# Fitting a nanobody to the helices of a RelE/ParE toxin

How does a binder cover oily side chains while also satisfying the charges beside them? The target, a type II toxin-antitoxin system RelE/ParE family toxin from Rhizobium rhizogenes, poses this problem on a helical surface where leucine, valine and tryptophan lie among acidic and basic residues.

The target sequence is: MERHIGTHARRSIAPRRGGEQLGSCSNNAAFPYRAYRADLEKIVGYIAQNNLTAALAMWDEIEAQVERLRDFPHSGRIGRLPGTRELVVTRTSFLVVYRVEDNIELIRVLHGAQQWPPVDSE

The starting nanobody is: EVQLQASGGGLVQPGGSLRLSCAASGINLRGVITSWYRQAPGKQREVVATIFSDGSPFYQDSVEGRFTISRDMAKNTVYLQMNSLKPEDTAVYFCNALRMGGRITQYWGQGTQVTVSS

A model of the two together, with the target as the first chain:
Amino acid sequence: MERHIGTHARRSIAPRRGGEQLGSCSNNAAFPYRAYRADLEKIVGYIAQNNLTAALAMWDEIEAQVERLRDFPHSGRIGRLPGTRELVVTRTSFLVVYRVEDNIELIRVLHGAQQWPPVDSE
Amino acid sequence: EVQLQASGGGLVQPGGSLRLSCAASGINLRGVITSWYRQAPGKQREVVATIFSDGSPFYQDSVEGRFTISRDMAKNTVYLQMNSLKPEDTAVYFCNALRMGGRITQYWGQGTQVTVSS
């Protein structure tokens, strides 16, 4: 009940705190939502059905363009969902829905024909 | 080390059925995209069916309604149930896993031969 109780709680408040921040000097670290990662997985899997090499290149292209948001967080257009922006991923049919807060929050990846925001079914 | 072991191929008559298995070790299939590919003699390898990490499936048009992809997470195994087999389904079948993390990693199993002939 001495000093080894309170100290570790302070240091483990964020045990993986800023894993992205620790590996980068940028103030605009990117935080992908679970839904964002799921969207990417389906895009890559869909393309890989016909061309695995193209799927890997698509993944790299999306990641490269998203990485630029760390330096240019407002480069995407004002998003259809309030409070968001949309990065048109050039040379692809996809766009990234994101939000600029203290960090870049990556929300979704959409195919250009996909409806957005979702339409409520009554 | 990641290994994918495909099995269950064989010789069947048209209209018959086979069930392929792809047992994985060194990787948890819950977190990856798993696919069955096939390659017929003189043809390019093509995707047959995919199961995404969330469990949703996708099928090539020529097999939809006849083939079913599924998983057994307790056995860390992906299956391809092939019904109403046709001579056109004759090929070597391969399973593939695609892990998506900070870096995409692909794994292939050994092929298993499926022959549909009268």

Residues are numbered sequentially along each chain, without an antibody numbering scheme. All structures here are models, and every verdict on binding is a prediction drawn from them rather than a measurement.

At the start, the nanobody's CDR2 loop meets target E41, K42 and Q49, while I33 in CDR1 also rests on E41. CDR3 reaches target V44, L52, L56 and W59. Each trial makes substitutions in the parent, meaning the best design so far.

## CDR3 and the surroundings of W59

What does G102R do in CDR3? The variant is expected to be a stronger binder and becomes the parent. Glycine has no steady contact, whereas arginine brushes target W59 and E63. Its positive charge may suit this acidic neighborhood, though the contacts are light.

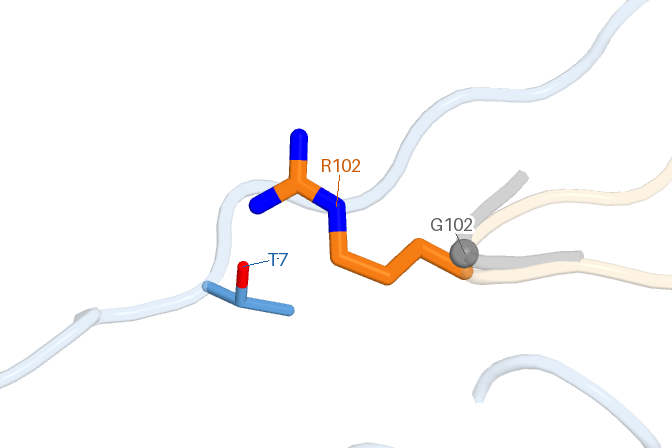
G102R is shown near target T7, with the earlier binder overlaid on the new pose, the old side chain gray, the new one orange and target residues blue. Only one of the repeated predictions is pictured each time, with dashes for its possible hydrogen bonds; the description keeps to bonds found in a majority of the models.

How about D54N+F58Y+I104R, spanning CDR2 and CDR3? A much weaker binder is expected, and the model finds no reliable placement. In the parent, D54 forms a salt bridge with target K42, F58 lies against Y46 and Q49, and I104 covers L56 and W59. Putting a charge on that oily pair could be costly, but the three effects cannot be separated.

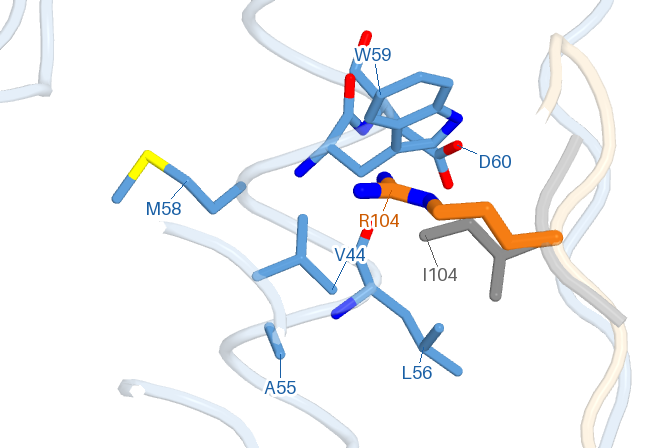
I104R is overlaid on the parent's pose near target L56, W59 and D60.

Can the CDR3 loop take R102I? This is expected to be a weaker binder, with an uncertain pose. The light touch on target W59 and E63 hardly explains the drop, but the single substitution suggests that arginine offers something hydrophobic bulk does not.

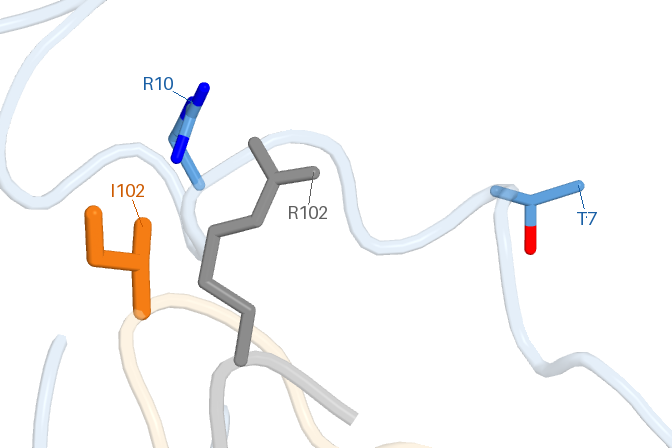
R102I is shown with target T7 and R10.

## CDR2 and the helix bearing E41

What follows from I33T+F52Q+L98I+M100L, across all three loops? The result is expected to bind far more weakly and has no settled pose. The parent's F52 spreads over target E41, K42, G45 and Y46, while I33 touches E41, L98 touches L52, and M100 reaches E41, V44 and W59. Making positions 33 and 52 polar may sacrifice useful packing.

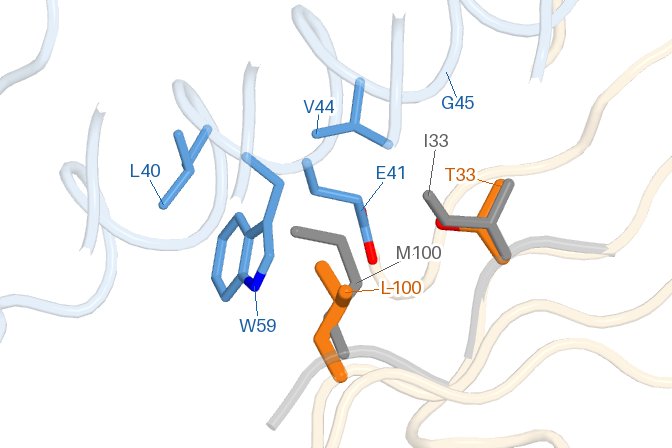
M100L and I33T are overlaid on the parent's pose near target E41, V44 and W59.

What if CDR2 alone changes, through S53N+D54W+F58H? Expect a much weaker binder, which the model cannot dock convincingly. The parent's S53 makes two hydrogen bonds with target E41, one involving backbone. Replacing it, the acid facing K42 and the ring beside Q49 may disturb too much of one loop.

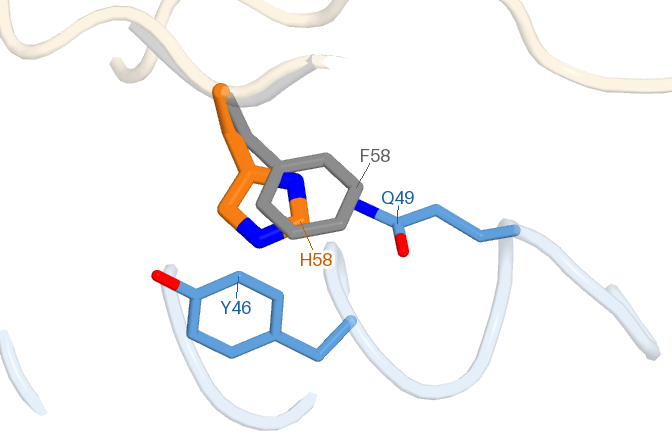
F58H is overlaid on the parent's pose beside target Y46 and Q49.

How does F52E+R102G+I104L fare? It is expected to be a far weaker binder, with no dependable pose. Glutamate replaces a ring lying against the target's own E41, so repulsion is plausible. The helpful R102 also goes, and the residue over target L56 and W59 changes shape.

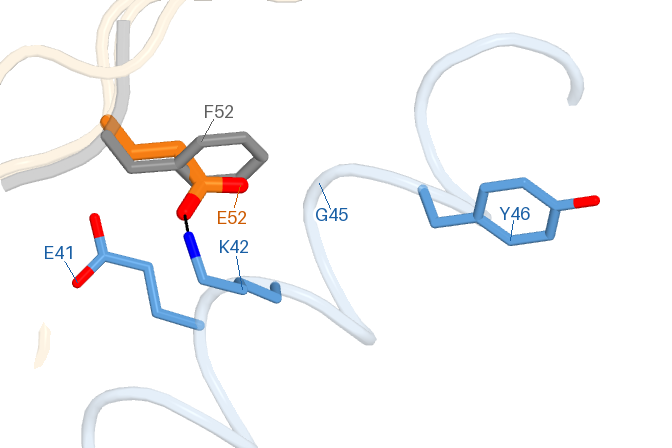
F52E is shown with target E41, K42, G45 and Y46.

And F52Y+L98Y+M100T+R102T? Here the prediction is a much weaker binder whose position is unresolved. Position 52 keeps a ring, but CDR3 gains bulk where it met target L52, loses the long methionine reaching V44 and W59, and gives up R102. Any of these could matter.

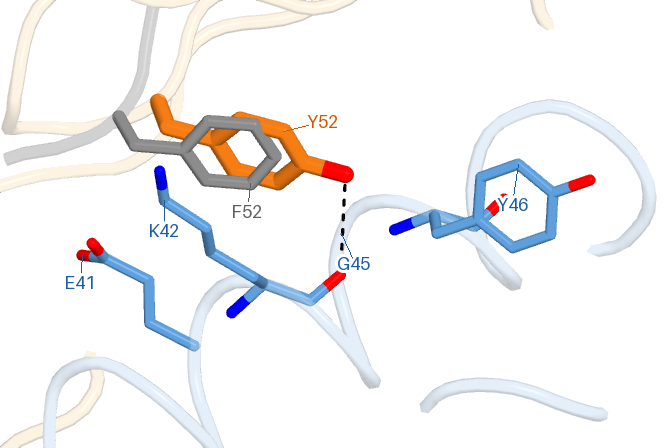
F52Y is shown with target E41, K42, G45 and Y46.

Where does F52N+S53H+D54Y+R103D lead? A far weaker binder is expected, without a trustworthy pose. CDR2 loses its phenyl ring, its serine and its acid, the residues that engaged target E41 and K42. The parent's R103 only grazes target W59, but an aspartate there might be repelled by neighboring D60.

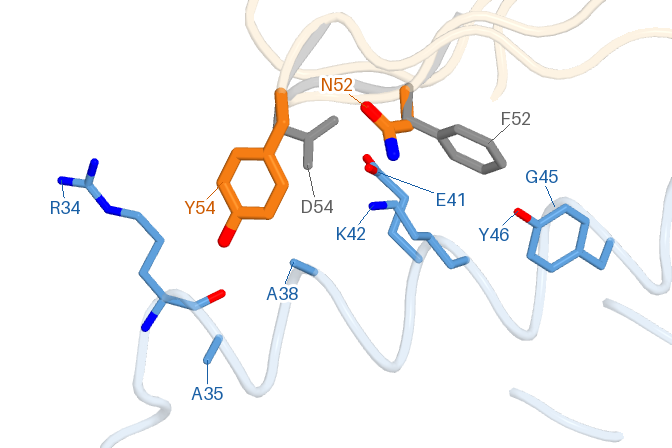
F52N and D54Y are overlaid on the parent's pose near target A38, E41, K42 and Y46.

## From Q49 across to L56

What comes of S53R+F58R+M100F? This variant is expected to bind about as well as the parent, which stays. R53 trades serine's hydrogen bonds for packing and a salt bridge with target E41, while binder F52 loses touch with that glutamate. R58 still lies against target Y46 and Q49, and F100 keeps methionine's partners. These positions seem to allow different chemistry when it serves the same neighbors.

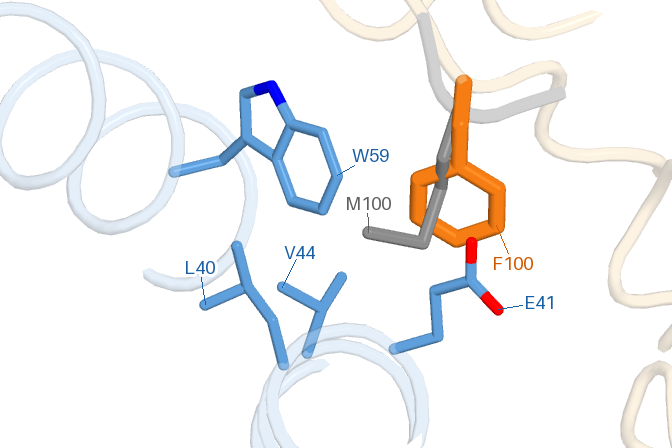
M100F is shown with target L40, E41, V44 and W59.

How does the nanobody respond to F52E+R103N+I104Q? It is expected to become a much weaker binder, and no clear pose emerges. Glutamate again replaces the ring beside target E41, R103 no longer offers a charge near W59, and a polar amide replaces the isoleucine over L56 and W59. Lost hydrophobic packing in both loops is a reasonable suspect.

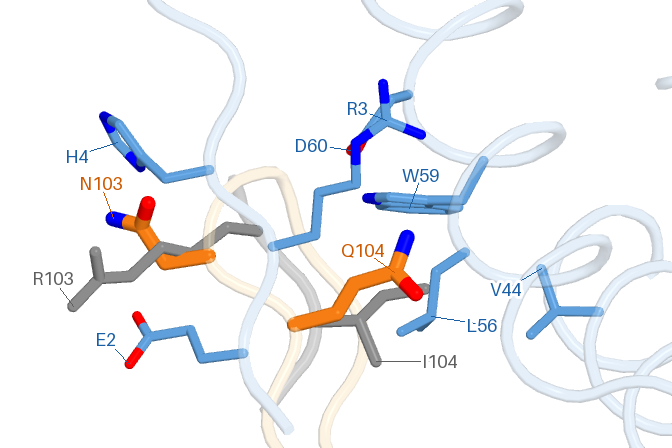
I104Q and R103N are overlaid on the parent's pose near target L56, W59 and D60.

What about F52Y+F58N+I104A? This is expected to be a far stronger binder, and it becomes the parent. Y52 keeps the packing on target E41, K42 and G45, though not Y46. N58 exchanges ring packing for a hydrogen bond to Q49. A104 still touches L56 and W59 and adds a backbone hydrogen bond to D60, perhaps because a smaller side chain lets the loop settle closer.

Binder Q106 also gains contact with target L56. The salt bridge from binder D54 to K42 disappears, so it seems dispensable in this setting. No single substitution can claim the improvement.

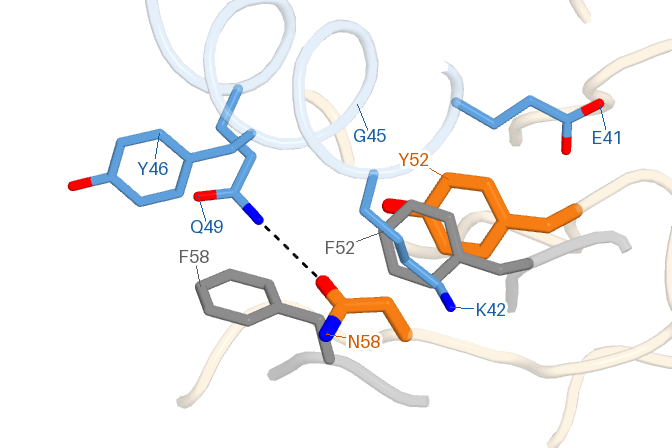
F52Y and F58N are shown with target E41, K42, G45, Y46 and Q49.

Is there room for I33Y+Y52H+S53Y in CDR1 and CDR2? A much weaker binder is expected, with its placement in doubt. All three parent residues contact target E41. Two added tyrosines may crowd that spot, while histidine offers a smaller, more polar ring to the helix.

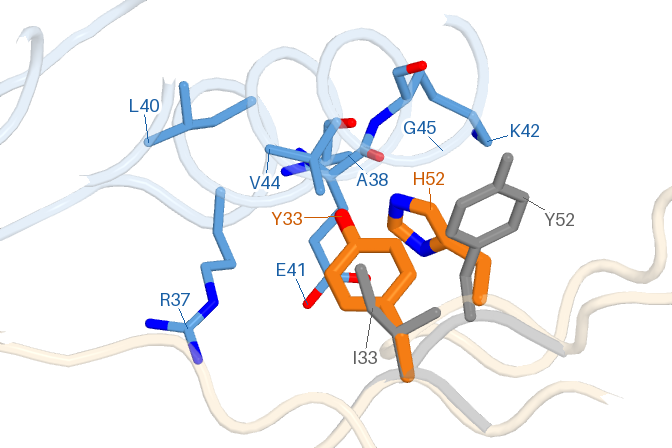
I33Y and Y52H are overlaid on the parent's pose near target R37, E41, K42 and G45.

## CDR3 along V44, L52 and L56

Does L98I matter on its own? The variant is expected to be a comparable binder, so the parent stays. Leucine touches target L52 and L56, and isoleucine only L56. Either aliphatic shape appears adequate here.

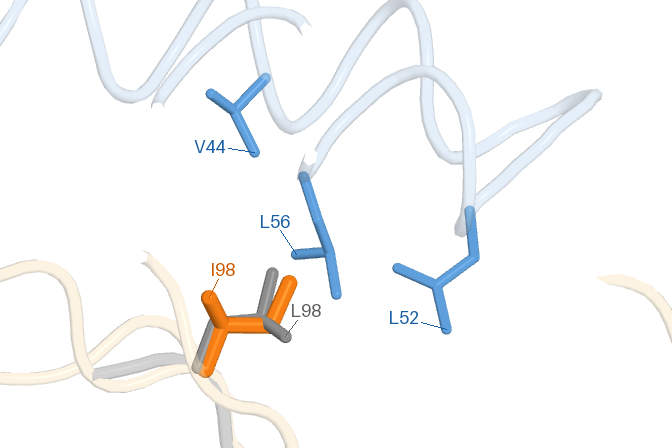
L98I is shown with target V44, L52 and L56.

What happens with Y52F+S53R+M100F+R102S? It is expected to be a far weaker binder, lacking a reliable pose. F52, R53 and F100 coexisted earlier without harm, which casts some suspicion on losing R102, now brushing target W59, D60 and E63. The parent has changed since then, however, and removing the Y52 hydroxyl could also contribute.

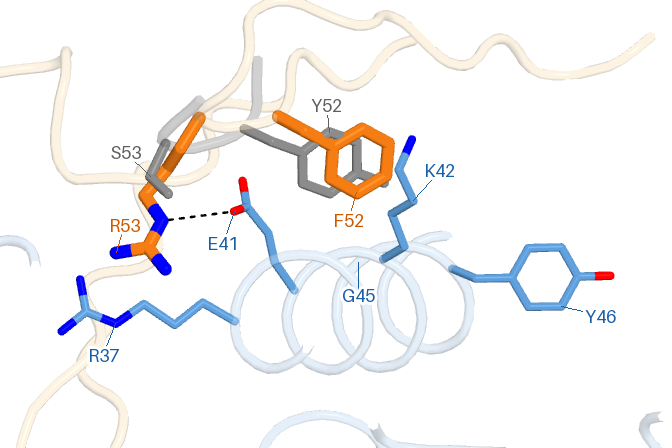
Y52F and S53R are shown with target R37, E41, K42, G45 and Y46.

How does M100L+G101L+T105E+Q106S, all in CDR3, turn out? A stronger binder is expected, and it takes over as parent. M100 had been packing only on target W59, whereas L100 also reaches V44 and makes a backbone hydrogen bond to R37. L101 preserves glycine's backbone hydrogen bond to W59, and S106 stays against L56, although binder L98 loses that contact. Neither residue at 105 has a steady partner. The added contacts at 100 may explain the gain, but that substitution is not tested alone.

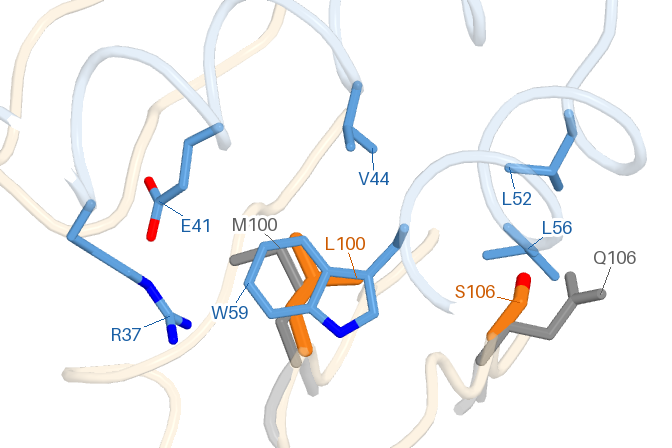
M100L and Q106S are shown with target R37, V44, L56 and W59.

What does S53T+D54E+L98I bring? Binding is expected to be about the same, and the parent is kept. T53 retains both hydrogen bonds to target E41 and adds packing. I98 extends from L52 to V44 and L56, and the binder's framework Y37 hydrogen-bonds to the backbone of target A48. But where D54 only grazed A38, the longer E54 brings its negative charge close to E41, possibly cancelling those gains.

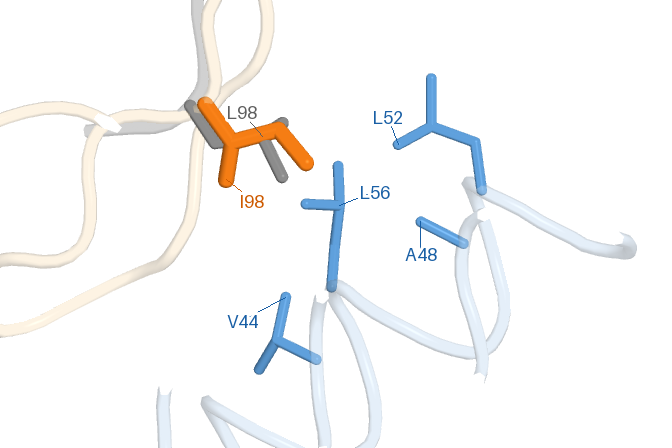
L98I is shown with target V44, A48, L52 and L56.

## The interface as a whole

The best design combines G102R, F52Y+F58N+I104A and M100L+G101L+T105E+Q106S. It is expected to be a far stronger binder than the starting nanobody, and its modelled interface is confident.

Its sequence is: EVQLQASGGGLVQPGGSLRLSCAASGINLRGVITSWYRQAPGKQREVVATIYSDGSPNYQDSVEGRFTISRDMAKNTVYLQMNSLKPEDTAVYFCNALRLLRRAESYWGQGTQVTVSS

In this model, R102 forms a salt bridge with target E67 and R103 rests against D60. Framework residues V47 and W108 lie against target Q49 and L52, respectively.

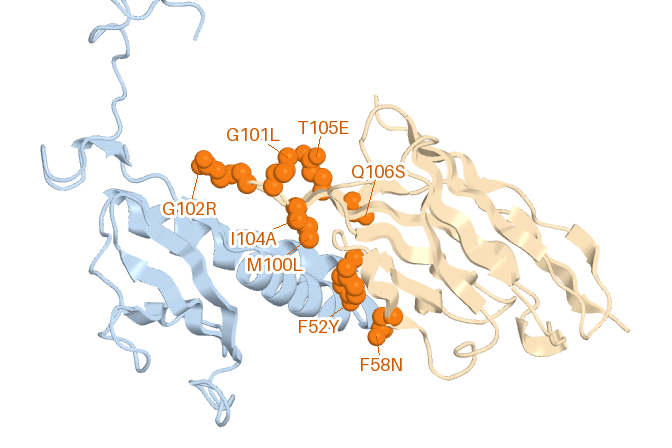
The final complex shows the target in pale blue, the binder in pale orange and side chains that differ from the start as orange spheres.

Along the target's E41 helix, the predictions favor isoleucine at binder position 33, tyrosine or phenylalanine at 52, a small hydroxyl at 53 and a partner for Q49, such as asparagine, at 58. Over target V44, L52, L56 and W59, they favor hydrophobic residues at 98 and 100 and a small alanine at 104, with backbone hydrogen bonds securing CDR3. Arginine at 102, facing the target's acidic edge, has the most direct support from single substitutions.

The predictions discourage losing that arginine, putting polar or charged side chains at 104, replacing the six-membered ring at 52, and crowding E41 with extra rings or negative charge. Apart from the arginine, these cautions rest on combined substitutions and are correspondingly less certain.